# Reading a Binder Swap by Swap: A Minibinder Against PAI 1

The target is protease synthase and sporulation negative regulatory protein PAI 1, from Bacillales.

Target sequence: MLLVVRKMEKDDVRNVREIAINSWENTYKSIIPEIIQRDFLDMAYNEVVLKNRLENSPFYIAELDGELIGFANFSNVKMDGAVELSAIYMKPGFESRGVGTMLLNRGIEELKPKRIYVSVETENTSGMNFYKARNFKFESEYDDNFNGHILKTTRLFLEQ

The first template is an 84-residue minibinder.

Starting binder: MSDSERERERFLRELAELLRRIEEGGSEELFDELIRLVLQAFNFTPRRDSRELFEEIEEVMDELDSELREFVRRLFKYIFFERR

Structure prediction before any mutation:
Amino acid sequence: MLLVVRKMEKDDVRNVREIAINSWENTYKSIIPEIIQRDFLDMAYNEVVLKNRLENSPFYIAELDGELIGFANFSNVKMDGAVELSAIYMKPGFESRGVGTMLLNRGIEELKPKRIYVSVETENTSGMNFYKARNFKFESEYDDNFNGHILKTTRLFLEQ
Amino acid sequence: MSDSERERERFLRELAELLRRIEEGGSEELFDELIRLVLQAFNFTPRRDSRELFEEIEEVMDELDSELREFVRRLFKYIFFERR
Repeated sequence: MLLVVRKMEKDDVRNVREIAINSWENTYKSIIPEIIQRDFLDMAYNEVVLKNRLENSPFYIAELDGELIGFANFSNVKMDGAVELSAIYMKPGFESRGVGTMLLNRGIEELKPKRIYVSVETENTSGMNFYKARNFKFESEYDDNFNGHILKTTRLFLEQ
Repeated sequence: MSDSERERERFLRELAELLRRIEEGGSEELFDELIRLVLQAFNFTPRRDSRELFEEIEEVMDELDSELREFVRRLFKYIFFERR
């Protein structure tokens, strides 16, 4: 078994979209209504938008024996030295196997940020546990309006 | 004027011009350029400036067709505020 993290390429777009769809369904089933999930995914993970995201921001994928099993997308390093971890998702069944850590570390190694920020739904227990285990600290909590659906959101950061 | 303010002003001018061209006759190329421009703003905008930038984007869109305005609003919101 060979686990590899590499930069996303154009040929990965369809598989990344599939991972996003399945991971959202698994993670947010009881938190975000299905129709709102679909609206977000159709906007942020359609092929045109994904191609632009991979061309204009750091986007990494994880492969196990050639199969895409996870991805992470970061902002570029901002003027204040911070980056946003915009998305990190694993194919259902591959969580808690160190894949998320490898994706996070690849971004840290390449971007060398002063700080990494992430915003995670407060009710997303698996996401909260993942960041806590990697020493992310609490910054704030706020209500986010997600296309008419109010989500309690926790903002975390990791100092470098 | 700071570098951040200079970048924001350039972005807003480019956005206004691009949106005007789309309203006059949208094309796949123009929408691709719009997505690219939004991603550029996200990737370089300090977090503390993002709310002010979003409000300025709303001003740029003031006279646009309502469908185009809503599309741009959702594109920015979903790109700037995606979560995991």

Every structure and every binding outcome below comes from computer modelling, not from a measurement.

## 1. p.Arg36Ser and p.Asn43Thr

What's the verdict on p.Arg36Ser plus p.Asn43Thr, two swaps in the binder's helix 2?

Unfavourable, with weaker predicted binding; the template stays as it was. Arg36 only grazes the target's Asn52 and Asn56, while the side chain of Asn43 hydrogen-bonds to the backbone of the target's Asn56 and Asn76. The variant gives no trustworthy pose, so its new contacts can't be read. Losing Asn43's polar reach may matter, but the pair can't be separated.

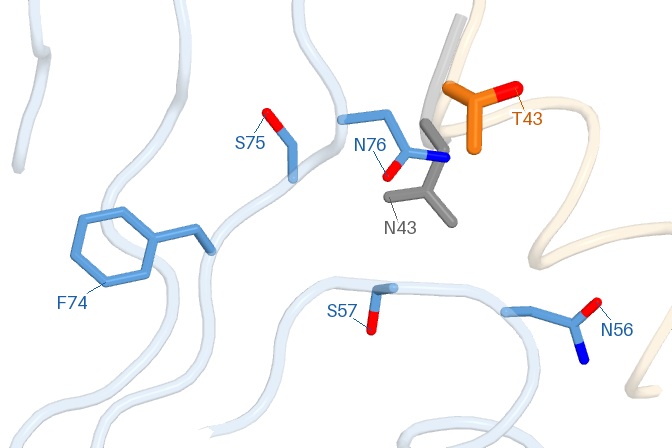
The binder's p.Asn43Thr swap laid onto the earlier design's pose, old side chain gray and new one orange, with the target's Asn56, Ser57, Phe74, Ser75 and Asn76 in blue. The close-ups each come from a single predicted structure, whose polar contacts are dashed; the text counts only contacts that most of the models share.

## 2. p.Ile35Val

Tell me what p.Ile35Val, also in helix 2, does to affinity for the target.

It lowers it, the model predicts, and the template is kept. Ile35 lies against the target's Val49 and Asn52. Valine is just as greasy but smaller, so it perhaps fills that spot less well. The model isn't sure how this variant docks, so that stays a guess.

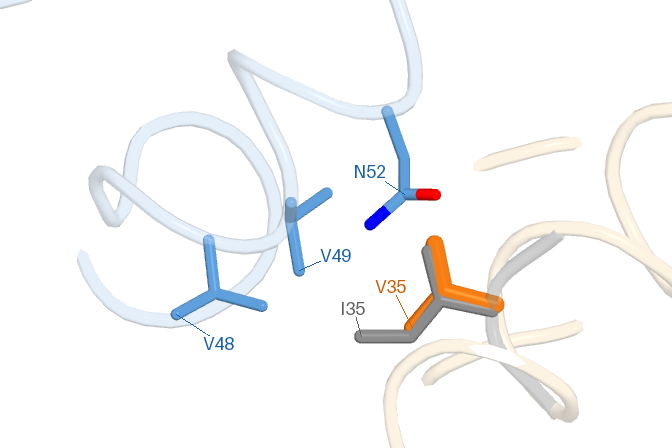
The binder's p.Ile35Val swap beside the target's Val48, Val49 and Asn52.

## 3. p.Thr45Ile

What would you expect if p.Thr45Ile, in the loop between helices 2 and 3, were applied to the binder and then tested against the target?

Expect stronger binding, probably: the variant is predicted to improve and becomes the template. The contacts don't clearly say why. Thr45's backbone hydrogen bond to the target's Lys78 goes, and Ile45 merely brushes that residue. The binder's Phe42 and Asn43 lose hydrogen bonds too, while its Arg47 gains a hydrogen bond to the target's Tyr142 and a salt bridge with Asp144.

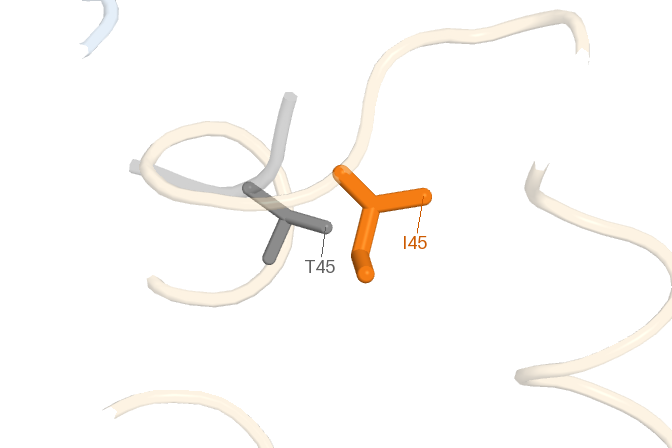
The binder's p.Thr45Ile swap, with no target residue close enough to be drawn.

## 4. p.Arg36Glu

Is binding impaired by p.Arg36Glu, a charge reversal in helix 2?

Yes, impaired, by the model's estimate, so the template doesn't change. Arg36 has only slight contact with the target's Asn52 and Asn56, and the variant yields no reliable pose. The contacts therefore leave the drop unexplained.

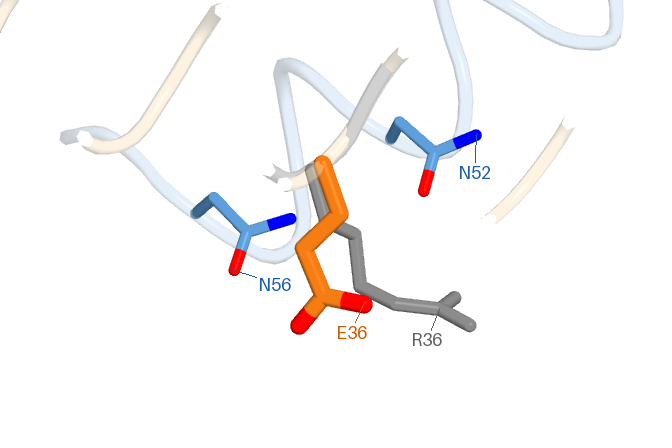
The binder's p.Arg36Glu swap near the target's Asn52 and Asn56.

## 5. p.Leu39Ile and p.Arg83Pro

Tell me plainly whether p.Leu39Ile in helix 2, together with p.Arg83Pro in the C-terminal loop, helps or harms the binder's binding.

It helps, according to the prediction, and both swaps enter the template. Ile39 rests on the target's Asn52 and Arg53, just as Leu39 did. Position 83 changes more: Arg83 gives up a salt bridge with the target's Asp144, while Pro83 nestles against Trp24, Phe146 and Leu151 and keeps its backbone hydrogen bond to Tyr89. A nonpolar residue plausibly suits that greasy patch, though the gain belongs to the pair.

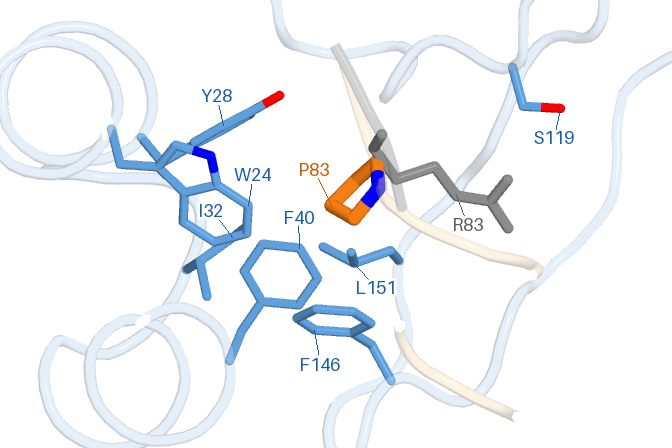
The binder's p.Arg83Pro swap among the target's Trp24, Tyr28, Ile32, Phe40, Ser119, Phe146 and Leu151.

## 6. p.Glu82Gln

Is the binding of the binder to the target lower or higher after p.Glu82Gln, in the same loop?

Neither; it's predicted to be essentially the same, and the template keeps Glu82. That is surprising on contacts alone. Glu82 forms a salt bridge with the target's Arg53 and hydrogen bonds to Tyr45 and Tyr89, whereas the uncharged Gln82 retains only packing against Phe40. The contacts don't explain why so little is lost.

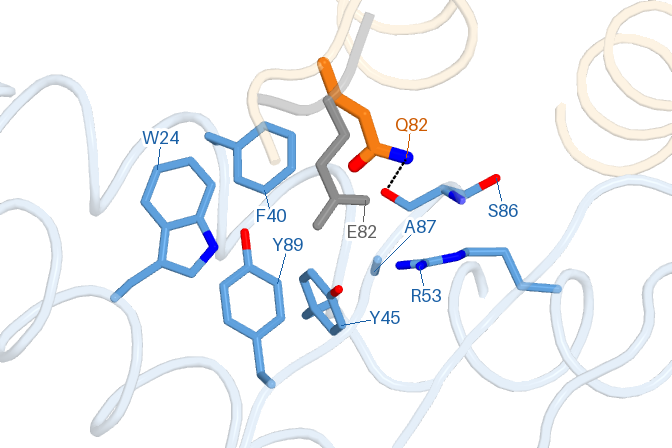
The binder's p.Glu82Gln swap with the target's Trp24, Phe40, Tyr45, Arg53, Ser86, Ala87 and Tyr89.

## 7. p.Ile45Thr and p.Arg74Leu

What's the verdict on p.Ile45Thr, which restores the loop's original residue, combined with p.Arg74Leu in helix 4?

Neutral: predicted binding is unchanged, and the template stands. Thr45 recovers a backbone hydrogen bond to the target's Lys78. Leu74 can't keep Arg74's salt bridge with the target's Asp39, and the binder's Tyr78 loses its hydrogen bond to Asp39 as well. One swap may offset the other, but the pair can't show it.

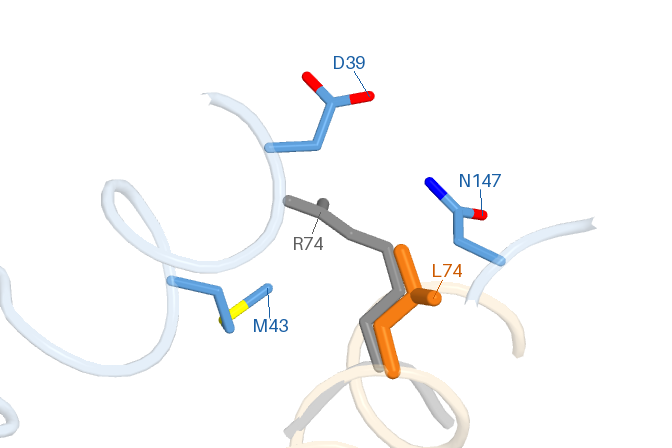
The binder's p.Arg74Leu swap near the target's Asp39, Met43 and Asn147.

## 8. p.Leu75Glu

Tell me what p.Leu75Glu, in helix 4, does to affinity for the target.

It lowers it by a large margin in the model, and the template is retained. Leu75 sits against the target's Met43, a nonpolar partner. Glutamate puts a negative charge there, which likely costs the greasy contact. No dependable pose emerges to show where Glu75 goes.

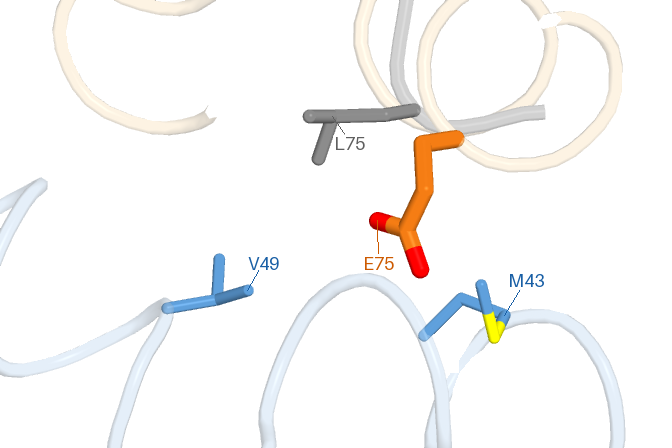
The binder's p.Leu75Glu swap beside the target's Met43 and Val49.

## 9. p.Phe42Asp

What would you expect if p.Phe42Asp, in helix 2, were applied to the binder and then tested against the target?

Expect roughly unchanged binding, on the model's estimate; Phe42 stays in the template. Phe42 packs on the target's Ser75, Glu84 and Ser86. Asp42 drops that packing but forms a salt bridge with the target's Lys78, and the backbone hydrogen bond to Lys78 survives. The opposite charges probably make up for the lost aromatic surface.

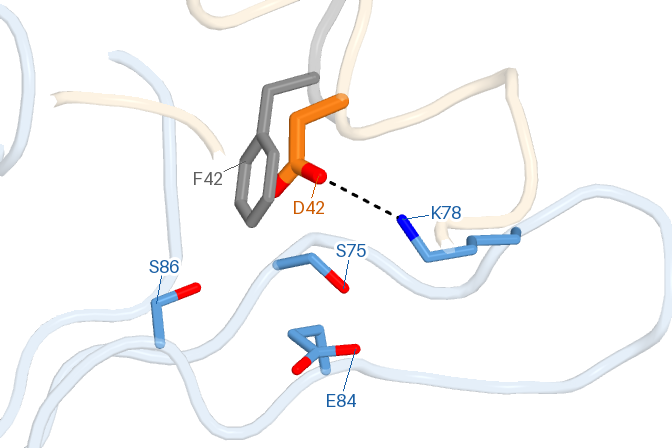
The binder's p.Phe42Asp swap with the target's Ser75, Lys78, Glu84 and Ser86.

## 10. p.Arg84Asn

Is binding impaired by p.Arg84Asn, at the binder's C-terminal end?

Not at all; it's enhanced in the prediction, and Asn84 joins the template. The residue's backbone hydrogen bonds to the target's Tyr28, Ser119, Glu121 and Asn124 all persist. What's new is the side chain, which hydrogen-bonds to the backbone of the target's Leu85, Ser86 and Ile88. Those added polar contacts likely account for the gain.

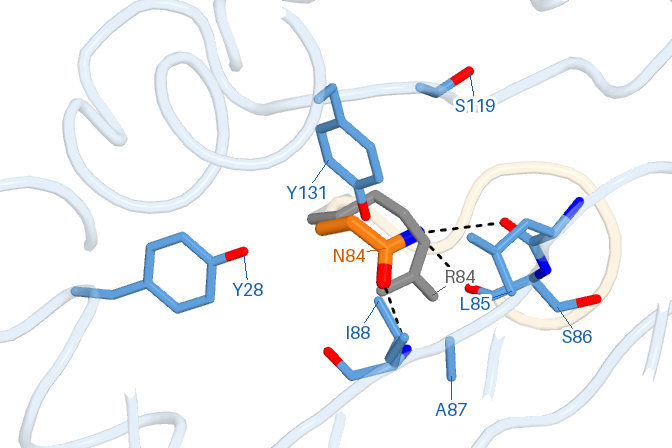
The binder's p.Arg84Asn swap among the target's Tyr28, Leu85, Ser86, Ala87, Ile88, Ser119 and Tyr131.

## 11. p.Phe71Ser and p.Asn84Ile

Tell me plainly whether p.Phe71Ser in helix 4, joined with p.Asn84Ile at the C-terminal end, helps or harms the binder's binding.

It harms it, the model suggests, and neither swap is carried forward. Ser71 scarcely reaches the target's Met43, which Phe71 packs against. Ile84 gains packing, including on the target's Tyr89 and Tyr131, but has no polar side chain to hydrogen-bond with the backbone of Leu85, Ser86 and Ile88. Either loss could contribute.

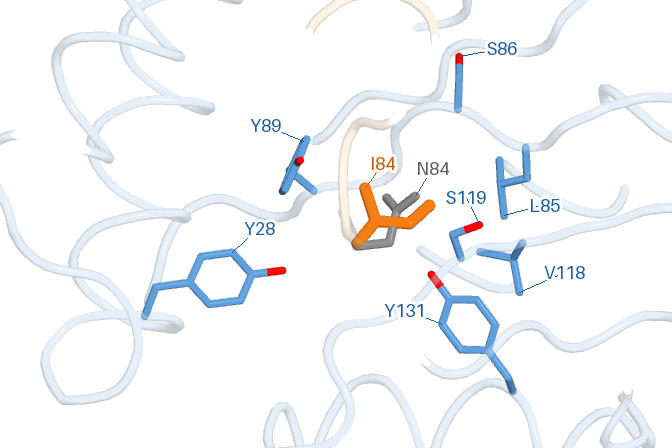
The binder's p.Asn84Ile swap with the target's Tyr28, Leu85, Ser86, Tyr89, Val118, Ser119 and Tyr131.

## 12. p.Ser4Ala and p.Arg47Ser

Is the binding of the binder to the target lower or higher after p.Ser4Ala in helix 1 and p.Arg47Ser in helix 3?

Higher, by prediction, and the template takes on both. Position 4 just grazes the target's Met79 before and after. Arg47 has a salt bridge with the target's Glu84 but also crowds Arg155, which carries the same charge. Ser47 hydrogen-bonds to Lys78 and Glu84 instead. Relief from that repulsion may help, though the swaps weren't tried apart.

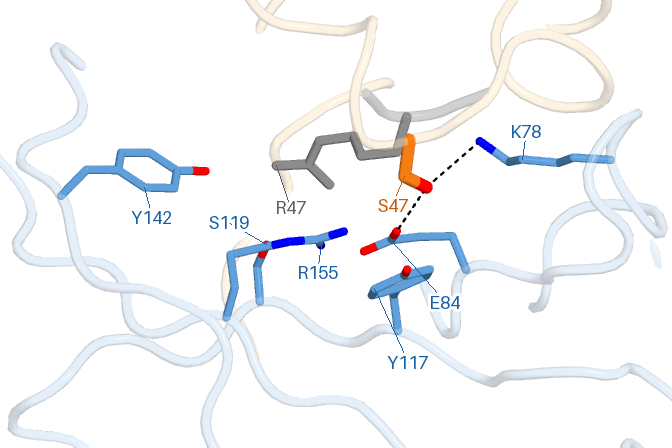
The binder's p.Arg47Ser swap near the target's Lys78, Glu84, Tyr117, Ser119, Tyr142 and Arg155.

## 13. p.Ala4Trp and p.Arg48Leu

What's the verdict on p.Ala4Trp in helix 1 with p.Arg48Leu in helix 3?

Unfavourable, with weaker binding predicted, so the template holds. Trp4 does pack on the target's Met79, where Ala4 made slight contact. Leu48, being uncharged, can't replace Arg48's salt bridge with the target's Asp80. That loss may outweigh the added aromatic contact, but the pair leaves it open.

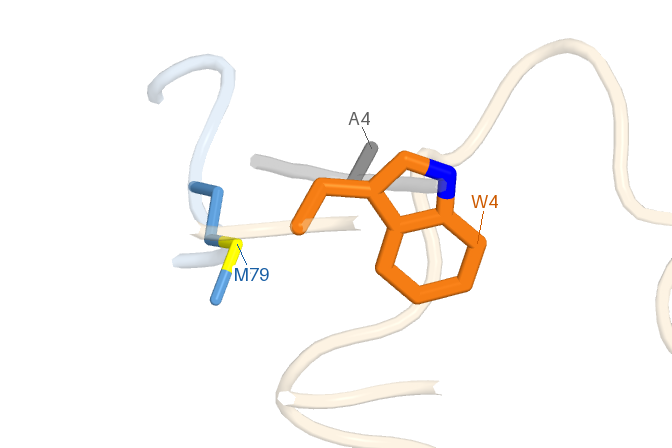
The binder's p.Ala4Trp swap beside the target's Met79.

## 14. p.Asp32Glu and p.Lys77His

Tell me what p.Asp32Glu in helix 2 and p.Lys77His in helix 4 do to affinity for the target.

They leave it unchanged in the model, and the template isn't altered. Glu32 packs on the target's Val48 and hydrogen-bonds to Asn52, both of which Asp32 only grazes. His77 keeps its packing on the target's Phe146 but trades Lys77's salt bridge with Asp144 for a hydrogen bond. Small gains and losses may cancel.

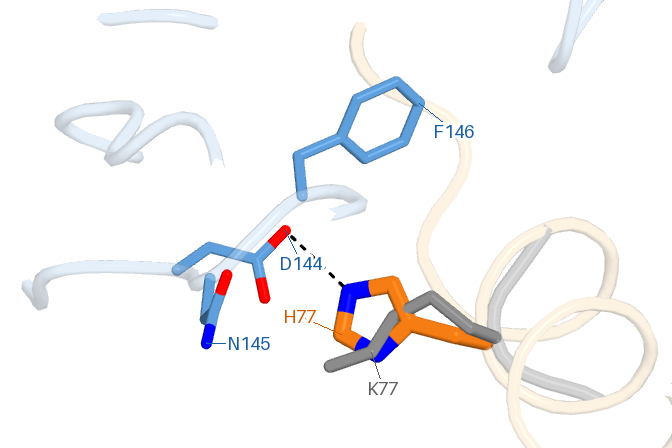
The binder's p.Lys77His swap with the target's Asp144, Asn145 and Phe146.

## 15. p.Ile45Pro and p.Asn84Arg

What would you expect if p.Ile45Pro, in the loop after helix 2, and p.Asn84Arg, at the C-terminal end, were applied to the binder and then tested against the target?

Expect much weaker binding, likely; the prediction falls far and the template survives intact. Pro45 loses the backbone hydrogen bond to the target's Lys78. Arg84 loses nearly everything Asn84 had, keeping a faint touch on Ser119. Yet the starting binder carried Arg84 with its backbone bonds in place, so arginine alone may not explain the collapse.

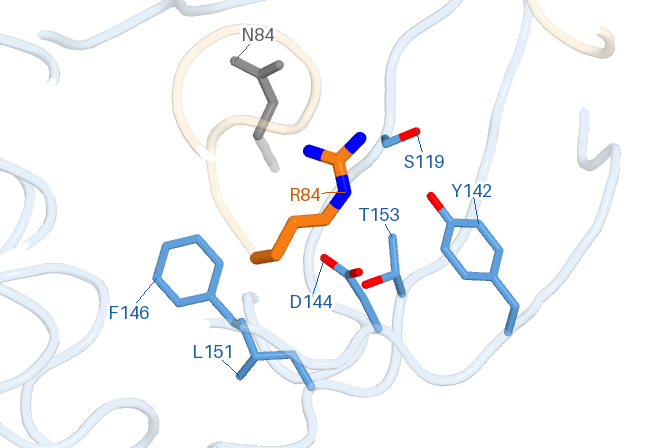
The binder's p.Asn84Arg swap, with the old binder laid onto the new pose, and the target's Ser119, Tyr142, Asp144, Phe146, Leu151 and Thr153.

## 16. p.Ile39Trp

Is binding impaired by p.Ile39Trp, in helix 2?

Yes, impaired, as modelled, and Ile39 remains in the template. Ile39 packs on the target's Asn52 and Arg53; Trp39 keeps only Arg53. The much larger side chain probably fits this spot less well. Packing elsewhere shifts too, with the binder's Lys77 leaving the target's Phe146.

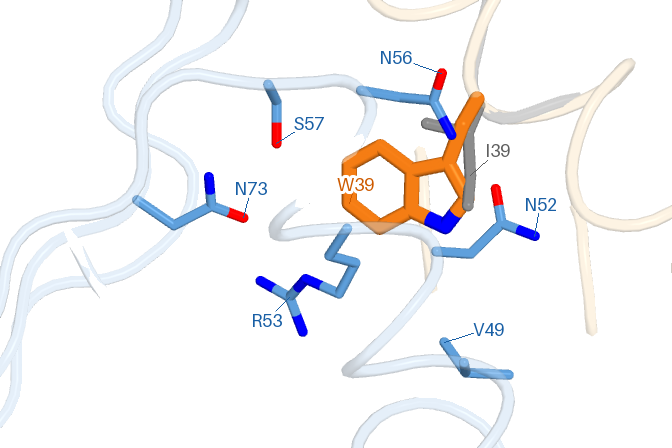
The binder's p.Ile39Trp swap near the target's Val49, Asn52, Arg53, Asn56, Ser57 and Asn73.

## 17. p.Asp32Glu and p.Asn43Gln

Tell me plainly whether p.Asp32Glu and p.Asn43Gln, both in helix 2, help or harm the binder's binding.

They help, the model predicts, and both are adopted. Glu32 packs on the target's Val48. Gln43 still hydrogen-bonds to the backbone of the target's Asn76 and now packs on Ser57, while the binder's Gln40 picks up a hydrogen bond to Asn56. Glutamine's extra length, with its polarity kept, may help, but the swaps share the credit.

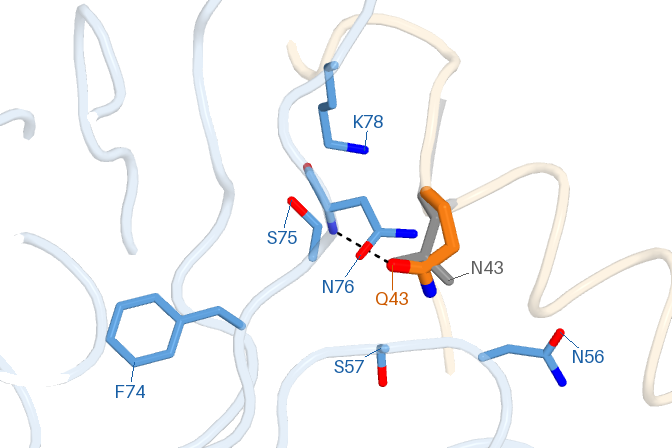
The binder's p.Asn43Gln swap with the target's Asn56, Ser57, Phe74, Ser75, Asn76 and Lys78.

## The best design

This last template is the overall best, predicted to bind far better than the starting binder.

Final binder: MSDAERERERFLRELAELLRRIEEGGSEELFEELIRLVIQAFQFIPSRDSRELFEEIEEVMDELDSELREFVRRLFKYIFFEPN

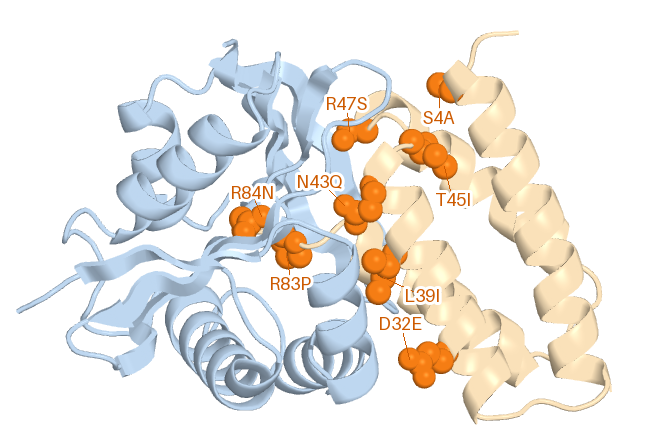
The whole final complex, target pale blue and binder pale orange, with the side chains that differ from the start as orange spheres.

## What this target wants from a binder

The predictions favor a helix 2 that is greasy at 35 and 39 and polar at 43. Keep isoleucine at 35, and a mid-sized aliphatic residue at 39 rather than tryptophan. Glutamine looks good at 43, though it was tried only alongside Glu32. Arg36 is worth keeping, for reasons the contacts don't reveal. Position 42 accepts either phenylalanine or aspartate.

In helix 4, Leu75 should stay nonpolar against the target's Met43; a charge there is predicted to be very costly. Phe71 probably belongs to the same greasy contact, though its only swap came with another.

The C-terminal loop reaches into the target's strands. Asn84 is the clearest single lesson: a small polar side chain that bonds to the target's backbone is favored over arginine. Pro83 appears to suit the greasy patch around Trp24, Phe146 and Leu151, and position 82 tolerates glutamate or glutamine.

Near the target's Arg155, avoiding another positive charge at 47 seems wise, while Arg48 may earn its place opposite Asp80. At 45, isoleucine is favored at first, yet a return to threonine paired with Leu74 costs nothing overall; proline is best avoided there, with the caution that it was tested only beside Arg84.